The nanobody in this series covers a patch of beta strands, bordered by loops and stretches of helix, on the UPF0231 protein DLR70_12980 from Vibrio. The surface mixes aliphatic and aromatic side chains with polar and charged ones.

The target sequence: MEFEFIKNTLLGEYAVRCNMEHQIVGRWLQEEIGQDLDKLNQVLVLIDKAEQSPAQEFLWTGREISLLVQGDEITVQDNALAYESEHELETDFALYDSESIAACGREDFVALLTQWQSFIQNQGRL

The starting nanobody: EVQLVESGGGVVQPGGSLRLSCAASGFTLGDYFVYWYRQAAGIERELIASIVLPRLIKYVDSVKGRFTISRDNSENTMYLQMNSLRAEDTGLYYCAAQESGTIVVINNAPYWGQGTLVTVSS

Backbone model:
Amino acid sequence: MEFEFIKNTLLGEYAVRCNMEHQIVGRWLQEEIGQDLDKLNQVLVLIDKAEQSPAQEFLWTGREISLLVQGDEITVQDNALAYESEHELETDFALYDSESIAACGREDFVALLTQWQSFIQNQGRL
Amino acid sequence: EVQLVESGGGVVQPGGSLRLSCAASGFTLGDYFVYWYRQAAGIERELIASIVLPRLIKYVDSVKGRFTISRDNSENTMYLQMNSLRAEDTGLYYCAAQESGTIVVINNAPYWGQGTLVTVSS
């Protein structure tokens, strides 16, 4: 999983770019966490609990994008992703690609969150 | 009082179909995560279907393509449509519900129905 952190100095905004396979992970980090380090710590604690209880599956519910965490796997998923019973939504299966769901390993995801935290705390620089 | 009541169980031949219902009272089912479990004799209860986010539906591999979980919020009822039934589907079927939240341990529902028996036999 590859990522780049960007600060827009004109708007004071922070953005995340990930490789094509993990675009929704970048969206989740940017839009669901942003600069809210309390939420980021919440997720880190959840991931640690999931490692200690590998049979349990944990859900972190975002406004638009959620996490499913079990053992060493994190699934990042758009809340609008449709399965068999969602016939009334106009959502097509295009949301079923890397822009709507992605999986990554615990170590890569923790590294992402830790580096994002450092980036935010250093205002995008030192 | 929070209650879940299953119905629709019975005896059916292999290849047959049944529709289980789970009526909720004392709460609004649409605000909850909903589950179906089954338990064969002498075996641990197994989660087989769930709705845990708006429109996020999951099934255990053994029932995918054969079973469909749904809910009707206007009737405060959830359903399990079971098609192409097999002998190994025989068991006691439970519905369960869990209050939604930001952080939830899935498969840890505090509210359960009494169960409805499904027997698949030739």

Every structure and outcome here is a computer prediction, and none has been tested in the lab. The starting design cannot be placed on the target with confidence. Each candidate makes one or more replacements in the best design so far and is compared with it. Residues are numbered sequentially along each chain, not by an antibody convention.

## Candidate 1: F33G

F33G, in the binder's CDR1 loop, is inferior to the start by the score. Glycine removes an aromatic ring and loosens the backbone, but neither design has a reliable placement, so no particular contact can be blamed.

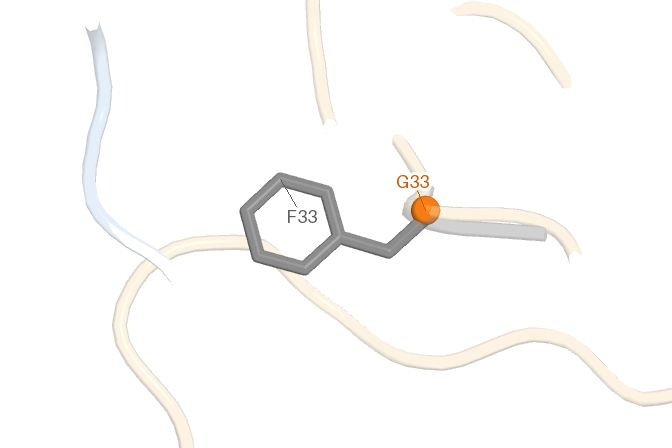
F33G is shown with the old binder laid onto the new pose, the old side chain gray and the new residue orange; target residues, blue in close-ups, are too distant to appear. Each close-up shows one of several predicted models, with close polar atoms joined by dashes; a bond that most other predictions lack is treated as absent in the text.

## Candidate 2: I106K

In CDR3, I106K also proves inferior by the score. A branched hydrophobic side chain becomes long and positively charged. The binding mode is uncertain both before and after, so contacts offer no explanation.

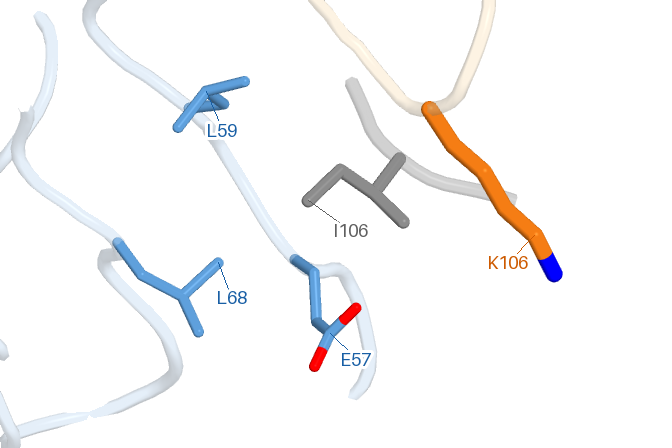
I106K is shown with target residues E57, L59 and L68.

## Candidate 3: I106N

I106N puts a small, neutral amide at the same CDR3 position, and the score rates it inferior. The nanobody still has no dependable position on the target, and the start remains the best design so far.

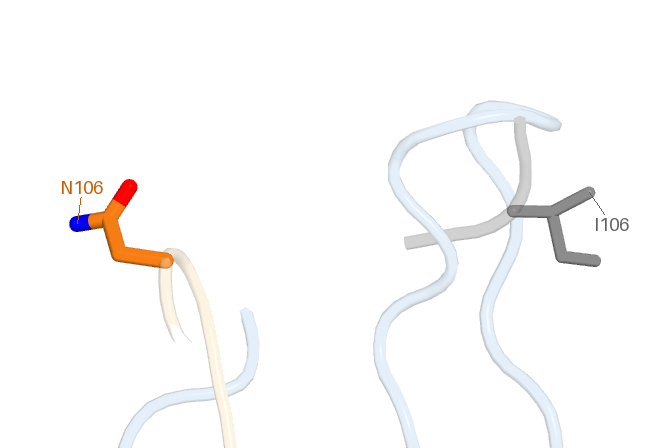
I106N is shown with the old binder laid onto the new pose and no target residue near enough to draw.

## Candidate 4: K58R

With K58R in CDR2, the design is far superior by the score. The nanobody now settles into a defined position, where its R58 forms a salt bridge with the target's E57.

Lysine and arginine are both positive, so charge alone cannot account for the difference. Arginine ends in a broad, flat guanidinium group that pairs well with a carboxylate, and this geometry may help anchor the loop. K58R is carried forward.

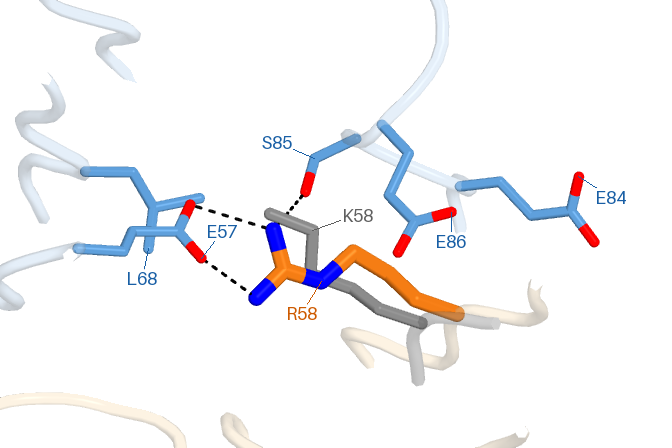
K58R appears with target residues E57, L68, E84, S85 and E86.

## Candidate 5: L56I

The CDR2 replacement L56I is inferior by the score. The binder's leucine rests against the target's L68, whereas isoleucine lies against the target's Q77. The two side chains are the same size, but isoleucine branches closer to the backbone. That difference in shape seems to trade a hydrophobic partner for a less suitable polar one, and L56 stays.

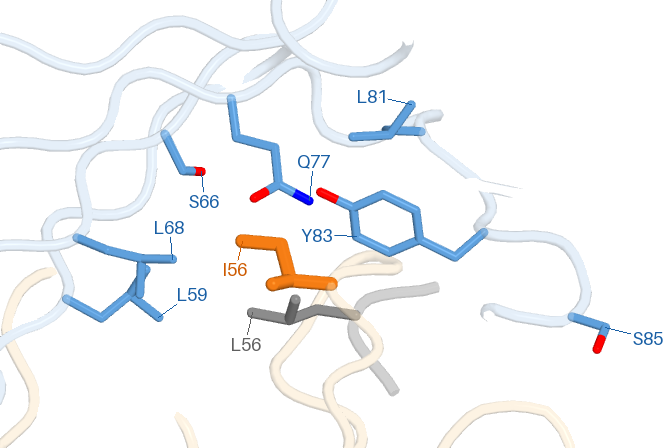
L56I is shown among target residues including L59, S66, L68 and Q77.

## Candidate 6: I106H

I106H, in CDR3, gives a far inferior design by the score. In the best design so far, I106 makes a main-chain hydrogen bond with the backbone of the target's E57 and nestles against both E57 and L59. With histidine, the placement becomes unreliable.

Histidine could make the same backbone bond, which points to its flat, polar ring as the problem. Together with the lysine and asparagine results, this suggests a preference for an aliphatic side chain here.

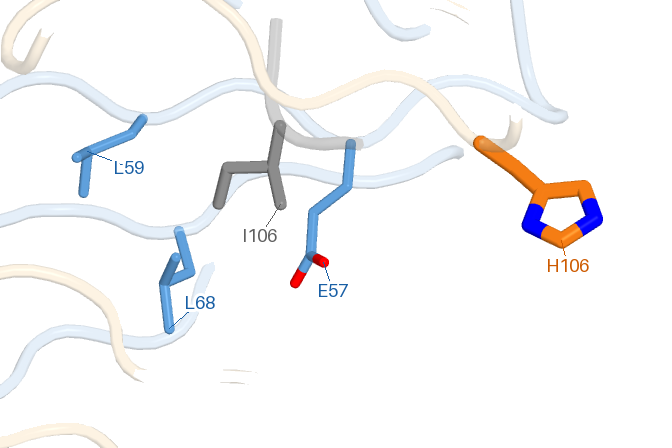
I106H is laid onto the earlier design's pose, beside target residues E57, L59 and L68.

## Candidate 7: F33I

By the score, F33I in CDR1 is superior. Phenylalanine sits against the target's L59, while the smaller isoleucine only grazes it. Elsewhere, the binder's T102 gains a contact with the target's W60, so the benefit may come from a small adjustment in how CDR3 sits. I33 joins R58 in the best design so far.

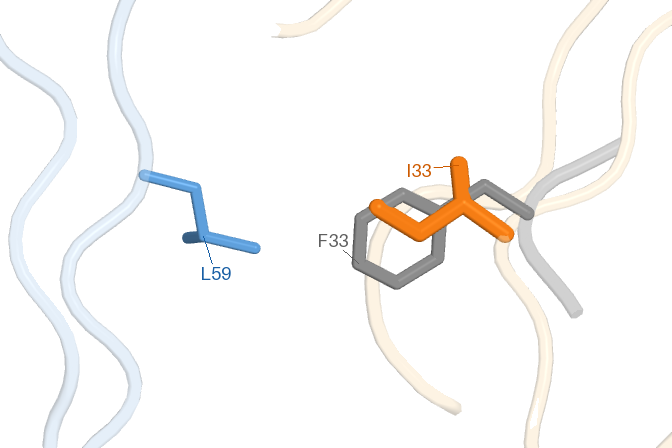
F33I is shown next to the target's L59.

## Candidate 8: I33Y

Returning a ring to this CDR1 position with I33Y is inferior by the score. Tyrosine makes fuller contact with the target's L59 than isoleucine does, and adds a hydrogen bond to the target's T61. These contacts look favorable and do not explain the result: touching more of the target need not improve a design. I33 is kept.

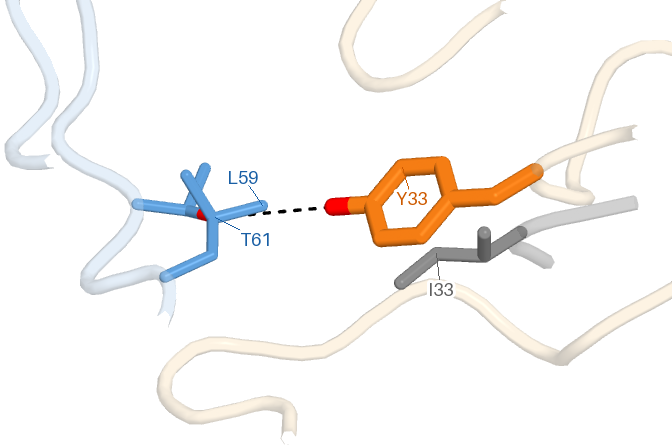
I33Y is shown with target residues L59 and T61.

## Candidate 9: L53G

L53G in CDR2 comes out far inferior by the score. The binder's L53 leans on the target's L59, and glycine keeps no consistent contact. The likely cost is the loss of hydrophobic packing between the leucines, perhaps compounded by a more flexible loop.

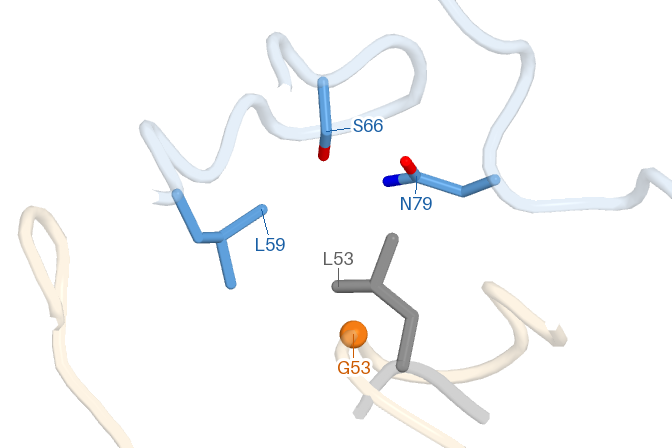
L53G appears with target residues L59, S66 and N79.

## Candidate 10: V105I

V105I, in CDR3, leaves the score about level. Valine and isoleucine both lie against the target's Q56 and F58. The extra carbon appears to fit without adding anything useful, and V105 is retained.

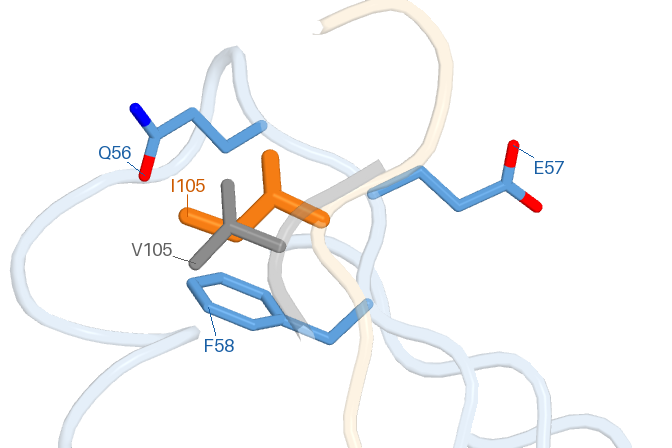
V105I is shown with target residues Q56, E57 and F58.

## Candidate 11: I33Y, E99K and V104R

Combining I33Y in CDR1 with E99K and V104R in CDR3 is far inferior by the score. Beforehand, I33 brushes the target's L59, V104 lies against that leucine and shares a backbone hydrogen bond with it, and E99 has no lasting target contact. Afterwards, the complex has no trustworthy arrangement.

Both CDR3 replacements make the loop more positive, which could disturb its shape, but the loss cannot be assigned to any one change.

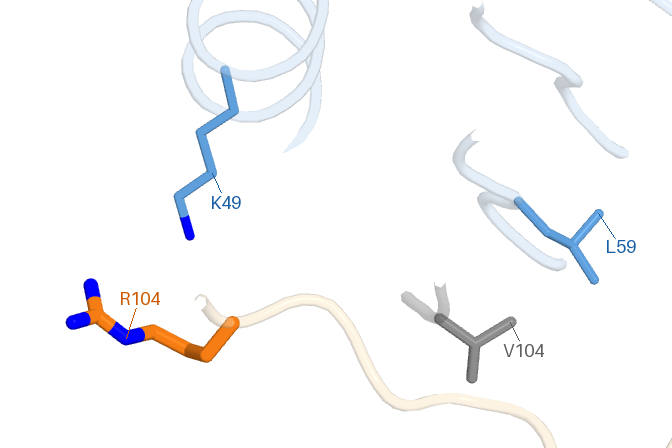
V104R is laid onto the earlier design's pose, with target residues K49 and L59.

## Candidate 12: R58T

The score rates R58T, in CDR2, far inferior. Threonine is short and uncharged, and it gives up arginine's salt bridge with the target's E57 without finding another stable partner. The binder's V52 picks up a contact with the target's L59, but this apparently cannot make up for the missing charge pair.

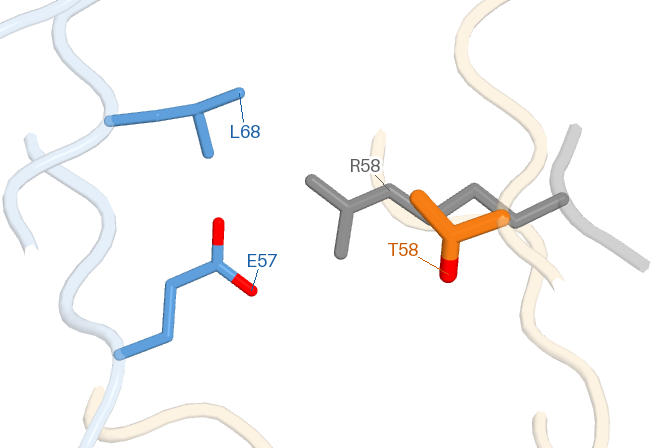
R58T is shown with target residues E57 and L68.

## Candidate 13: R58Y, G101Q and V104W

R58Y in CDR2, together with G101Q and V104W in CDR3, yields a far inferior candidate by the score. The original residues all engage the target: R58 pairs with its E57, the backbone of G101 hydrogen-bonds to its T61, and V104 meets its L59 through backbone bonding and packing. The variant cannot be positioned reliably.

Losing the salt bridge is a plausible cause, given R58T, and the bulkier CDR3 residues might also crowd the target strand. These effects cannot be separated here.

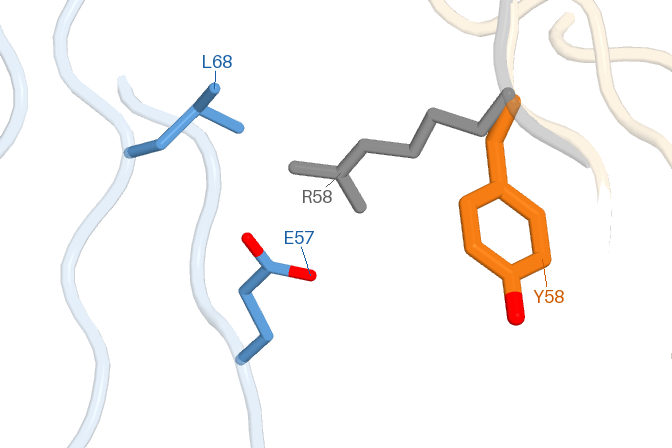
R58Y is laid onto the earlier design's pose, near target residues E57 and L68.

## Candidate 14: I33Y, V104R and P110D

Combining I33Y in CDR1 with V104R and P110D in CDR3 is superior by the score. Y33 rests against the target's L59, which isoleucine only skims. R104 keeps the backbone hydrogen bond with that leucine but loses valine's packing. Neither proline nor aspartate at binder position 110 has a persistent target contact.

Candidate 11 has the same parent and also carries I33Y and V104R, so the contrast lies in having P110D instead of E99K. Keeping E99 and adding D110 may balance the new arginine's charge, or removing proline may let the loop relax. The contacts do not settle this, and I33Y alone is inferior, so the credit goes to the combination. All three replacements are carried forward.

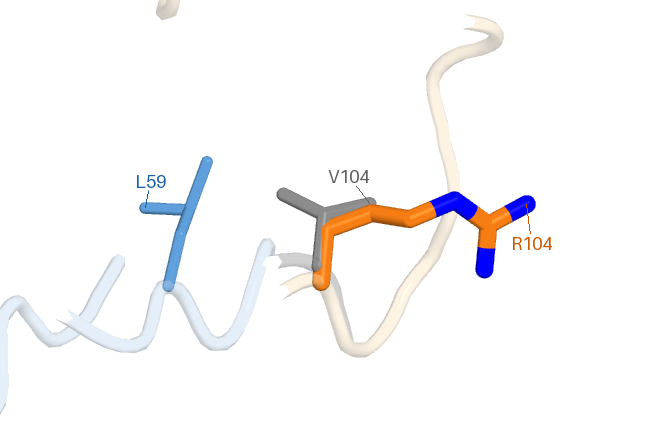
V104R is shown beside the target's L59.

## Candidate 15: V34I

With V34I in CDR1, the score is essentially unchanged. Neither side chain stays in contact with the target, which fits a neutral result for so conservative a replacement. The best design so far keeps V34.

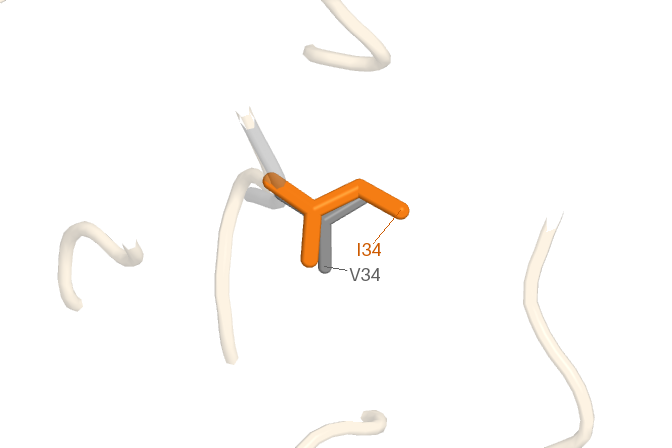
V34I is shown with no target residue close enough to draw.

## Candidate 16: R58K

Restoring the CDR2 lysine with R58K is inferior by the score. Lysine still forms the salt bridge with the target's E57, so the mere presence of that contact does not explain the gap. As in candidate 4, arginine's reach and hydrogen-bonding geometry probably suit the site better. R58 stays.

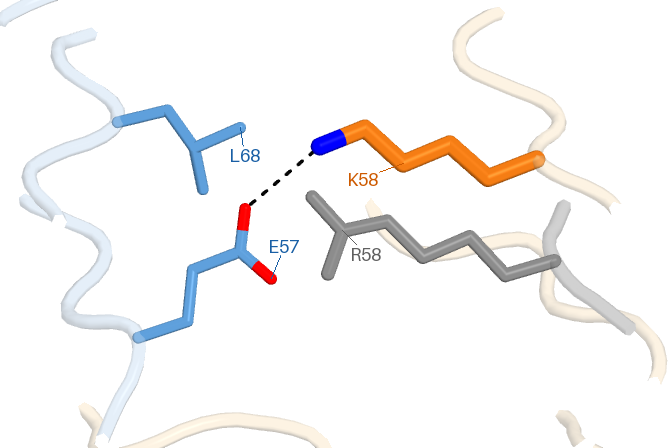
R58K appears with target residues E57 and L68.

## Candidate 17: L53N, R55K and L56I

The CDR2 replacements L53N, R55K and L56I are together far inferior by the score. Where L53 presses on the target's L59, N53 makes only glancing contact with its T61, S66 and N79. R55 lies along the target's helical A82 and Y83 and hydrogen-bonds to Y83, whereas K55 rests on the target's N79. I56 again shifts from the target's L68 to Q77, and the binder's T102 loses contact with the target's W60.

The loop seems to exchange hydrophobic partners for polar ones. Only L56I has been tried alone, on an earlier design, so each replacement's share is unknown.

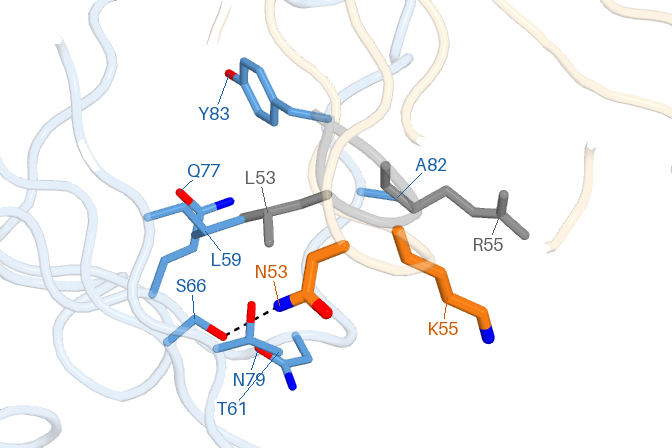
R55K and L53N are shown with target residues L59, T61, S66, Q77, N79, A82 and Y83.

## The resulting design

Candidate 14 is the best overall. It differs from the start by F33Y, K58R, V104R and P110D, is far superior to it by the score, and has a confidently predicted interface.

Its sequence: EVQLVESGGGVVQPGGSLRLSCAASGFTLGDYYVYWYRQAAGIERELIASIVLPRLIRYVDSVKGRFTISRDNSENTMYLQMNSLRAEDTGLYYCAAQESGTIRVINNADYWGQGTLVTVSS

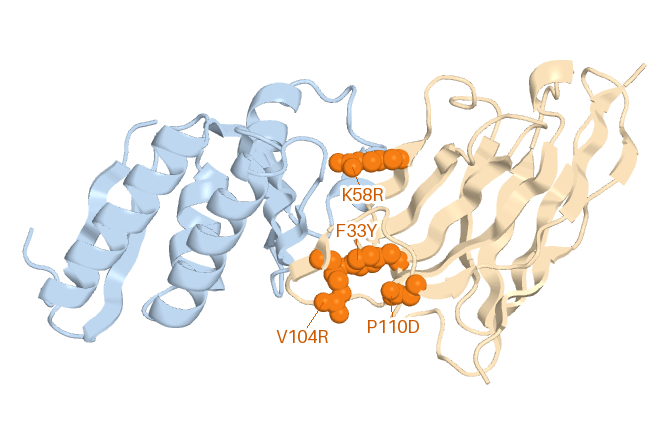
The whole final complex is shown with the target pale blue, the binder pale orange and the side chains that differ from the start as orange spheres.

## What this target wants from a binder

The predictions favor a CDR3 that runs along the target's strand, with binder residues 102, 104 and 106 bonding backbone to backbone with the target's T61, L59 and E57. The backbone of the binder's G101 also bonds to T61, while its T102 and I103 cover the target's W60. Valine or isoleucine serves at binder position 105, and isoleucine is preferred at 106 over every polar or charged alternative tried.

In CDR2, they favor arginine at 58 facing the target's E57, and leucines at 53 and 56 against its L59 and L68. The binder's R55 reaches the target's A82 and Y83, though it is never varied alone. In CDR1, isoleucine leads among single replacements at position 33, and tyrosine comes out ahead only alongside R104 and D110.

The changes to avoid, by these predictions, are giving up the binder's R58, even for lysine, removing the side chain at 53, altering the branching at 56 and making 106 polar.